The target is a bacterial Xre family transcriptional regulator.

Target sequence: MSKKDLQKFGKRLKFLRLDKELTQLELAEILDMSPNFIGMIERGERNTTVENVFKIARALGIKPSNLFEEL

Starting minibinder sequence: STERVVRAVERAVREASSPRVAAIFREAVDPRGDPDAAMARMAAEVGDARRVQMAVLRALRRVARSPRGLSPEERARKREILRIFFDELYIRLQ

Structure prediction before any mutation:
Amino acid sequence: MSKKDLQKFGKRLKFLRLDKELTQLELAEILDMSPNFIGMIERGERNTTVENVFKIARALGIKPSNLFEEL
Amino acid sequence: STERVVRAVERAVREASSPRVAAIFREAVDPRGDPDAAMARMAAEVGDARRVQMAVLRALRRVARSPRGLSPEERARKREILRIFFDELYIRLQ
Repeated sequence: MSKKDLQKFGKRLKFLRLDKELTQLELAEILDMSPNFIGMIERGERNTTVENVFKIARALGIKPSNLFEEL
Repeated sequence: STERVVRAVERAVREASSPRVAAIFREAVDPRGDPDAAMARMAAEVGDARRVQMAVLRALRRVARSPRGLSPEERARKREILRIFFDELYIRLQ
């Protein structure tokens, strides 16, 4: 996944998280992940696994495909 | 003890949904209970899940911002409650 794609995914994740009115800390707590890891993904600084994509989608109450919209 | 966290959420659920759903929440967090059965009943009766999710989130924020903050045990309970309403409930409502 290119740097450009990582930035688009992170921006989409941030939008969806904020739409659910969750802080990075709260989303991290739901996922049993660090808040720093969530922040890095949102800034496009870190890739993530397919497993994590499915976990994130479940925590946000969305289909995984919604995380890739506008990529 | 994590009772102040549980009580705050129970009150929020009662107001946002019903006394019955608040009682089911109590069953869902009871270590002696059957959480899968409680969650199935909650999904059937919750009504406006988004309204309940937001009320729970606000209640947890209020307790977390209290002067003494949250103990490690209370933080774990908060995490469990967030999973209940933002993960486990959602899965059953699909």

All structures and changes in binding described here are computed by a model that judges predicted interfaces, and none is measured.

## Step 1: L57E and F86H

The starting binder is the first template. Its L57 rests against target E21, L22 and E26, and its F86 against target L22 and I30. With L57E and F86H, it is a far poorer predicted binder, and the model finds no reliable placement for it. Both substitutions bring polar groups to a largely hydrophobic patch, which probably disfavors its burial.

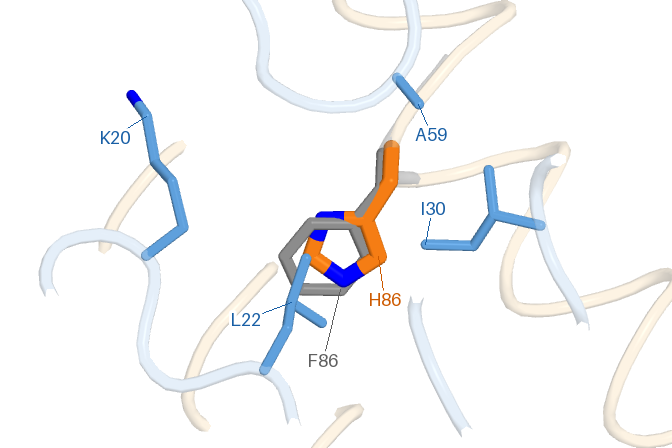
F86H is laid onto the template's pose near target L22 and I30, with the old side chain gray, the new one orange and target residues blue. Each close-up shows one of several predicted models, with close polar atoms joined by dashes; the text goes by what most predictions agree on, which may be fewer bonds.

## Step 2: R61T and I91Q

R61T replaces an arginine that forms a salt bridge with target E26 and a hydrogen bond to the backbone of target E21, while I91Q replaces an isoleucine touching target R58. The variant is less likely to bind, by the model, and its position is uncertain. Threonine is uncharged and probably too short for the arginine's interactions, although either substitution could be responsible.

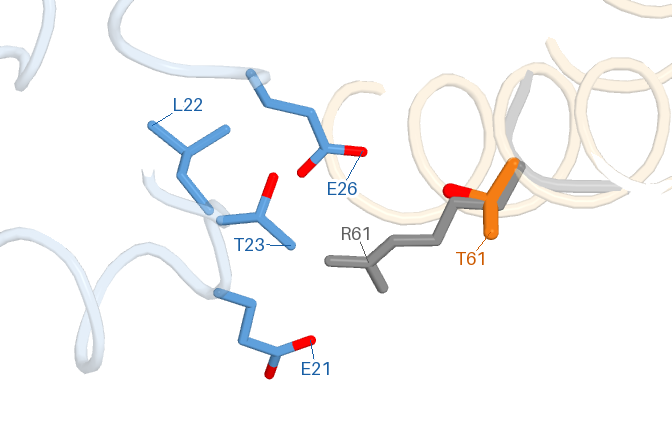
R61T is overlaid on the template's pose beside target E21 and E26.

## Step 3: L82M and F86S

Binder L82 lies against target E26 and I30, one helical turn from F86, which covers target L22 and I30. Combining L82M with F86S gives a much poorer predicted binder with no dependable pose. Serine would leave the space of the aromatic ring mostly empty, while the methionine's share cannot be separated.

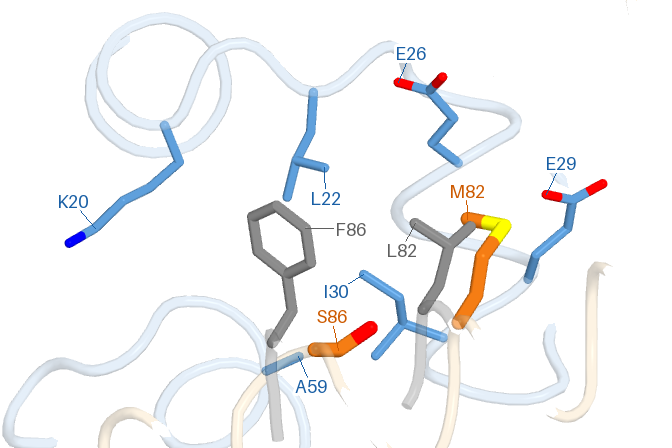
L82M and F86S are laid onto the template's pose near target L22, E26 and I30.

## Step 4: L57D and R79I

L57D alters the leucine that meets target E21, L22 and E26, and R79I alters an arginine lying against target E29. The model rates binding as far less likely and cannot settle on a complex. An aspartate between two target glutamates plausibly meets repulsion, and R79I also removes positive charge near an acidic surface.

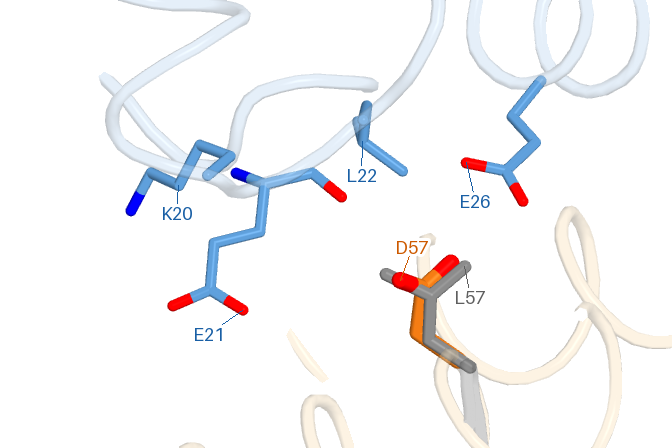
L57D is superimposed on the template's pose among target E21, L22 and E26.

## Step 5: Y90N

Y90N shortens a binder tyrosine that touches target G61 and hydrogen-bonds to the backbone of target G61 and I62. The result is a far better predicted binder and becomes the template.

N90 bonds instead to the backbone of target R58 and A59, at the end of a helix, where a compact amide may fit more easily than a bulky ring. Binder R50 and R83 gain salt bridges with target E21 and D32, respectively, while R50 loses its packing against target K20 and L57 its packing against target E21. These distant changes suggest that the whole interface settles a little differently.

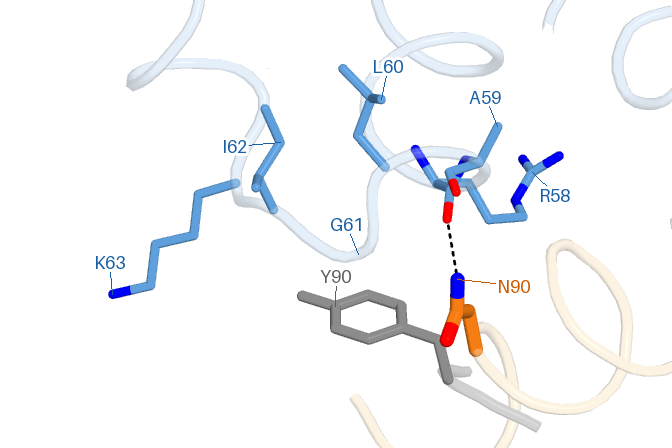
Y90N is shown with target R58, A59, G61 and I62.

## Step 6: S1G and L57R

S1G changes the binder's first residue, which has no lasting contact with the target, and L57R changes the leucine now touching target L22 and E26. This variant is much less likely to bind, by the model, and has no well-defined pose. Arginine would complement the nearby acids, so the likelier problem is lost hydrophobic fit, though the pairing leaves this unproven.

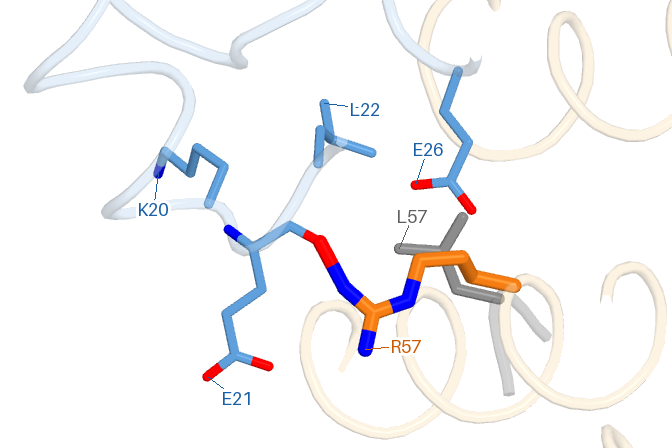
L57R appears among target E21, L22 and E26.

## Step 7: K78H and F86L

Binder K78 forms a salt bridge with target E29, and F86 sits over target L22 and I30. Together, K78H and F86L make a far poorer predicted binder that the model cannot place with confidence. A mostly neutral histidine would weaken the charge pair, and leucine may cover the patch less fully than a ring.

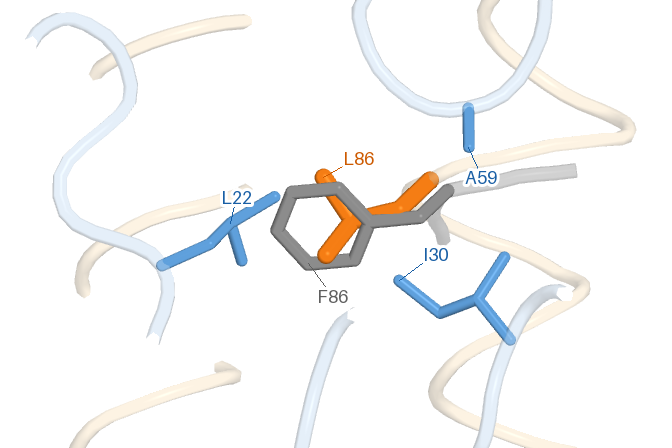
F86L is shown against target L22, I30 and A59.

## Step 8: F86S

F86S, now made alone, removes the ring that contacts target L22 and I30. Binding becomes far less likely, by the model, and no reliable complex emerges. This substitution is therefore sufficient for a large loss, probably because a small polar side chain cannot bury these hydrophobic residues.

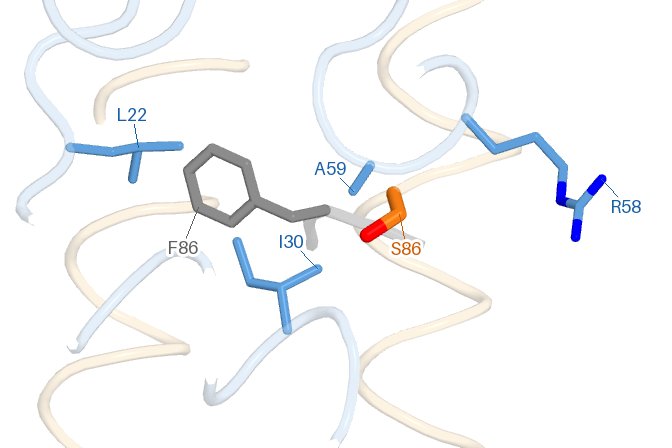
F86S is drawn with target L22, I30, R58 and A59.

## Step 9: L82I and I91Q

In this template, binder L82 leans on target E29 and I91 on target R58. L82I with I91Q yields a much poorer predicted binder.

I82 meets target I30 instead, and Q91 only grazes target R58. Binder M54, R61 and N90 gain contacts with target L22, E29 and G61, respectively, but R50 loses its hydrogen bond to target D19 and its salt bridge with target E21. The binder appears to shift at the expense of that edge, and neither substitution can be singled out.

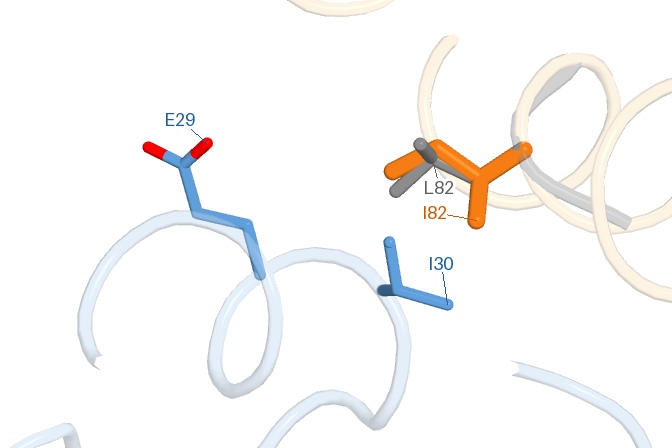
L82I is shown near target E29 and I30, with the template laid onto the variant's pose.

## Step 10: K78Y and L82W

K78Y and L82W put aromatic rings at two binder positions that engage target E29, through a salt bridge and through packing, respectively. The model finds this variant far less likely to bind and leaves its placement unresolved. Tyrosine cannot supply the lysine's charge, and tryptophan may crowd the interface.

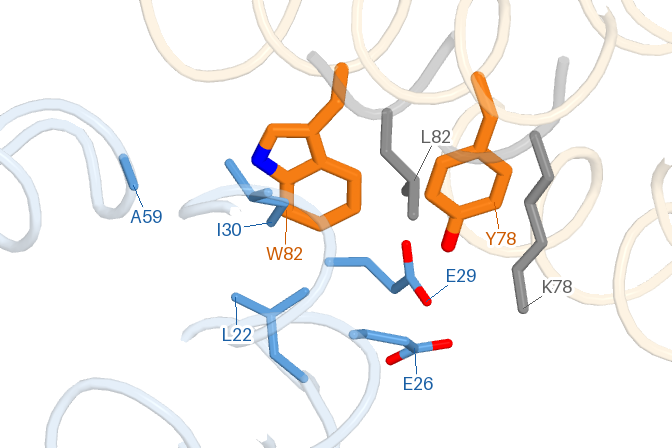
L82W and K78Y appear beside target E26, E29 and I30.

## Step 11: R50H and R61E

R50H and R61E replace arginines that pair with target E21 and E26 and hydrogen-bond to the target backbone at D19 and E21, respectively. The variant is a far poorer predicted binder. It adopts a different pose, with H50 against target V50 and E61 close to the similarly charged target D5. Losing both positive charges while adding a negative one probably makes the original acidic site unfavorable.

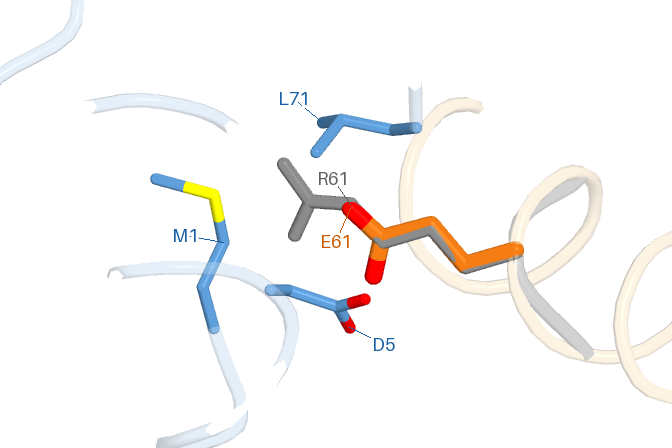
R61E is shown near target M1, D5 and L71, with the template laid onto the variant's pose.

## Step 12: M54R

M54R exchanges a binder methionine resting on target E21. Predicted binding is about the same, and the template is retained. R54 keeps that contact, while binder R50 loses its salt bridge with target E21 and L57 its contact with target E26. The long arginine chain seems an adequate stand-in for methionine.

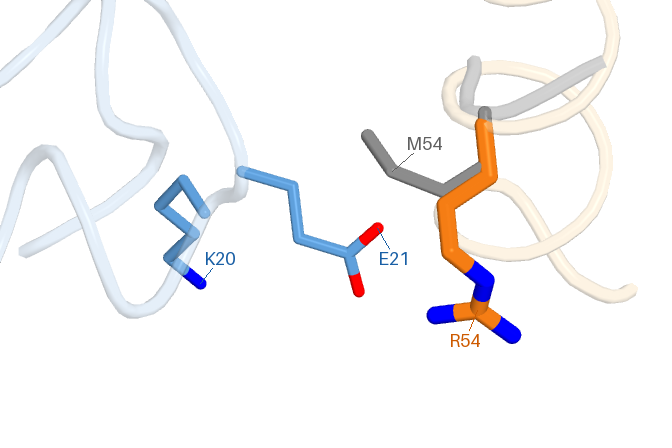
M54R is drawn next to target K20 and E21.

## Step 13: F86V

F86V places a small, branched side chain where the binder's ring meets target L22 and I30. The design is much less likely to bind, by the model, and lacks a trustworthy pose. Hydrophobic character alone appears insufficient here, and valine's shorter reach and weaker preference for helices may both matter.

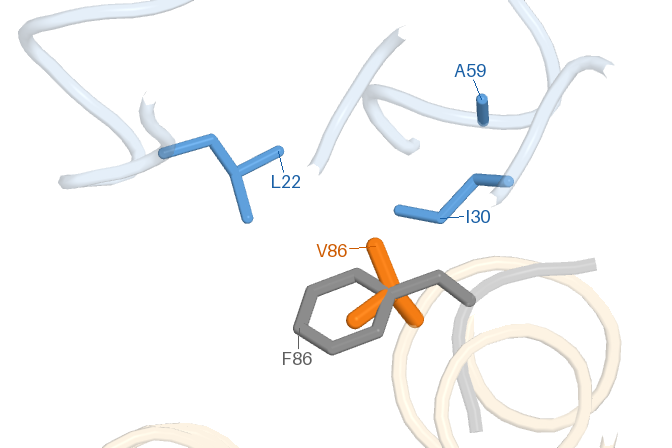
F86V appears with target L22, I30 and A59.

## Step 14: L57D

L57D, this time alone, replaces the leucine lying on target L22 and E26. It produces a far poorer predicted binder with no settled position. Since the variants carrying glutamate or arginine here also fare badly, the simplest reading is that this position needs nonpolar packing.

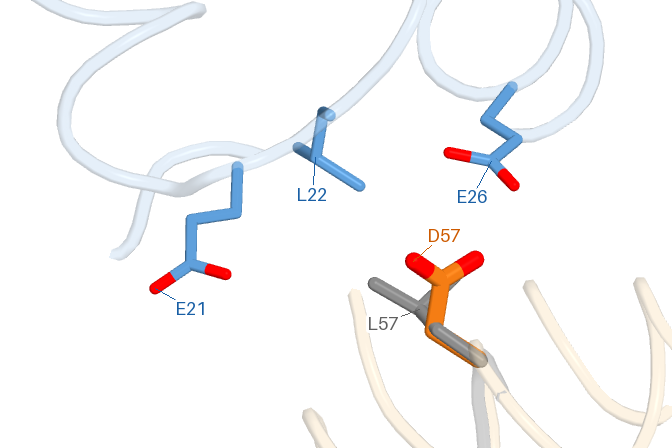
L57D is laid onto the template's pose beside target E21, L22 and E26.

## Step 15: R79K and I91A

R79K and I91A trim binder side chains that touch target E29 and R58, respectively. The variant is more likely to bind, by the model, and both substitutions pass into the template. K79 and A91 keep the same partners, binder N90 now rests against target G61, and binder R50 is no longer close to the positive charge of target K20. Smaller side chains may let the helix seat more comfortably, but their separate contributions are unknown.

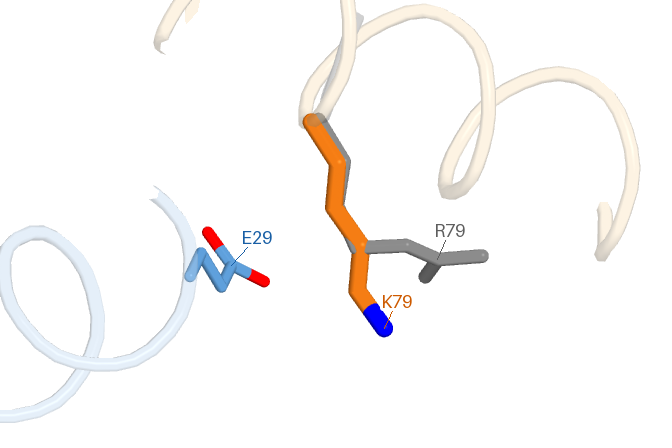
R79K is shown beside target E29.

## Step 16: M54R

M54R is made on the updated template, where the methionine still contacts target E21. The model sees essentially no change in the likelihood of binding, so M54 stays. R54 lies against the same glutamate without forming a salt bridge, which may explain why the added charge brings little.

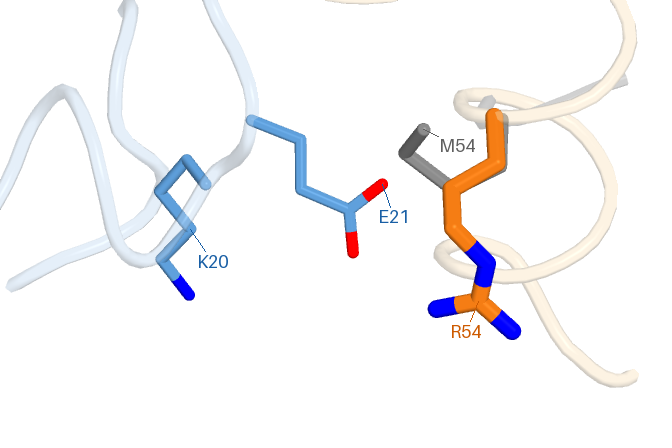
M54R appears alongside target K20 and E21.

## Step 17: M54R and D87L

M54R, at the contact with target E21, is now combined with D87L, which replaces an aspartate that forms a salt bridge with target R58. The pair gives a better predicted binder and is carried forward.

L87 nestles against target I30, R58 and A59. R54 adds a salt bridge with target E21, while binder R50 moves its own to target D19 and again approaches target K20. Because M54R alone is neutral on this template, the gain probably depends on D87L, alone or in concert with it. Extending the hydrophobic contact beside binder F86 seems to outweigh the lost charge pair.

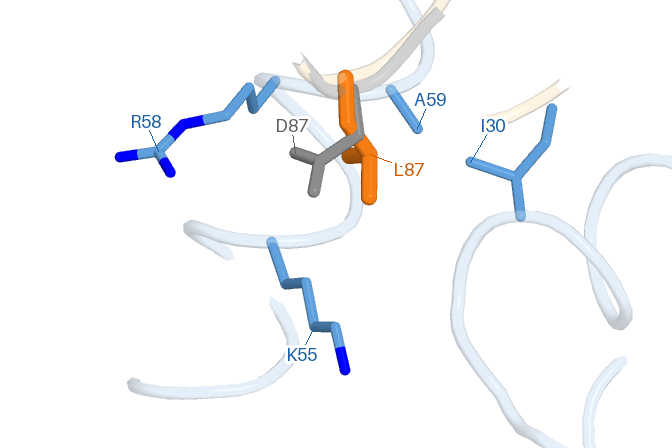
D87L is shown with target I30, K55, R58 and A59.

## What the predictions favor

The best design of the series carries M54R, R79K, D87L, Y90N and I91A. It is a far better predicted binder than the starting design, and its interface is modelled with confidence.

Final sequence: STERVVRAVERAVREASSPRVAAIFREAVDPRGDPDAAMARMAAEVGDARRVQRAVLRALRRVARSPRGLSPEERARKKEILRIFFLELNARLQ

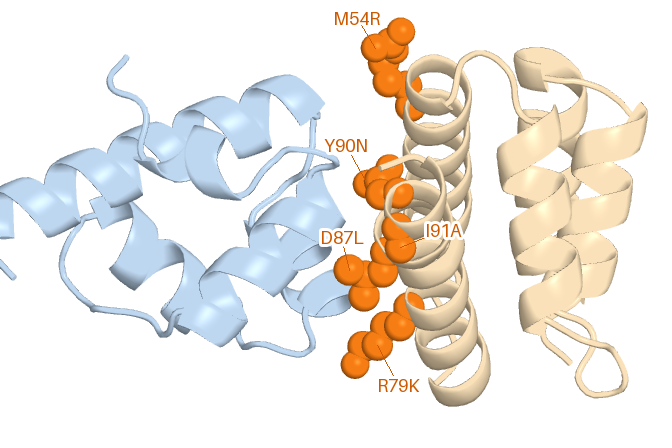
The whole final complex is shown with the target pale blue, the binder pale orange and the side chains that differ from the start as orange spheres.

The predictions favor a hydrophobic center over target L22 and I30, supplied by leucine at binder position 57 and phenylalanine at 86, and extended toward target A59 by leucine at 87. Around it, they favor long, positive side chains, with binder R50, R61, K78 and R83 pairing with target D19, E26, E29 and D32, respectively, although none of these is tested alone. Position 54 accepts methionine or arginine. Near target R58 to G61, compact residues do well, above all an asparagine at 90 that bonds to the target backbone. Alanine at 91 is favored together with lysine at 79.

The clearest things to avoid, by the model, are charge at binder position 57 and smaller or more polar replacements for F86. With less certainty, because the evidence comes from paired substitutions, the predictions also disfavor removing positive charge at 50, 61 or 78, replacing L82, and placing glutamine at 91.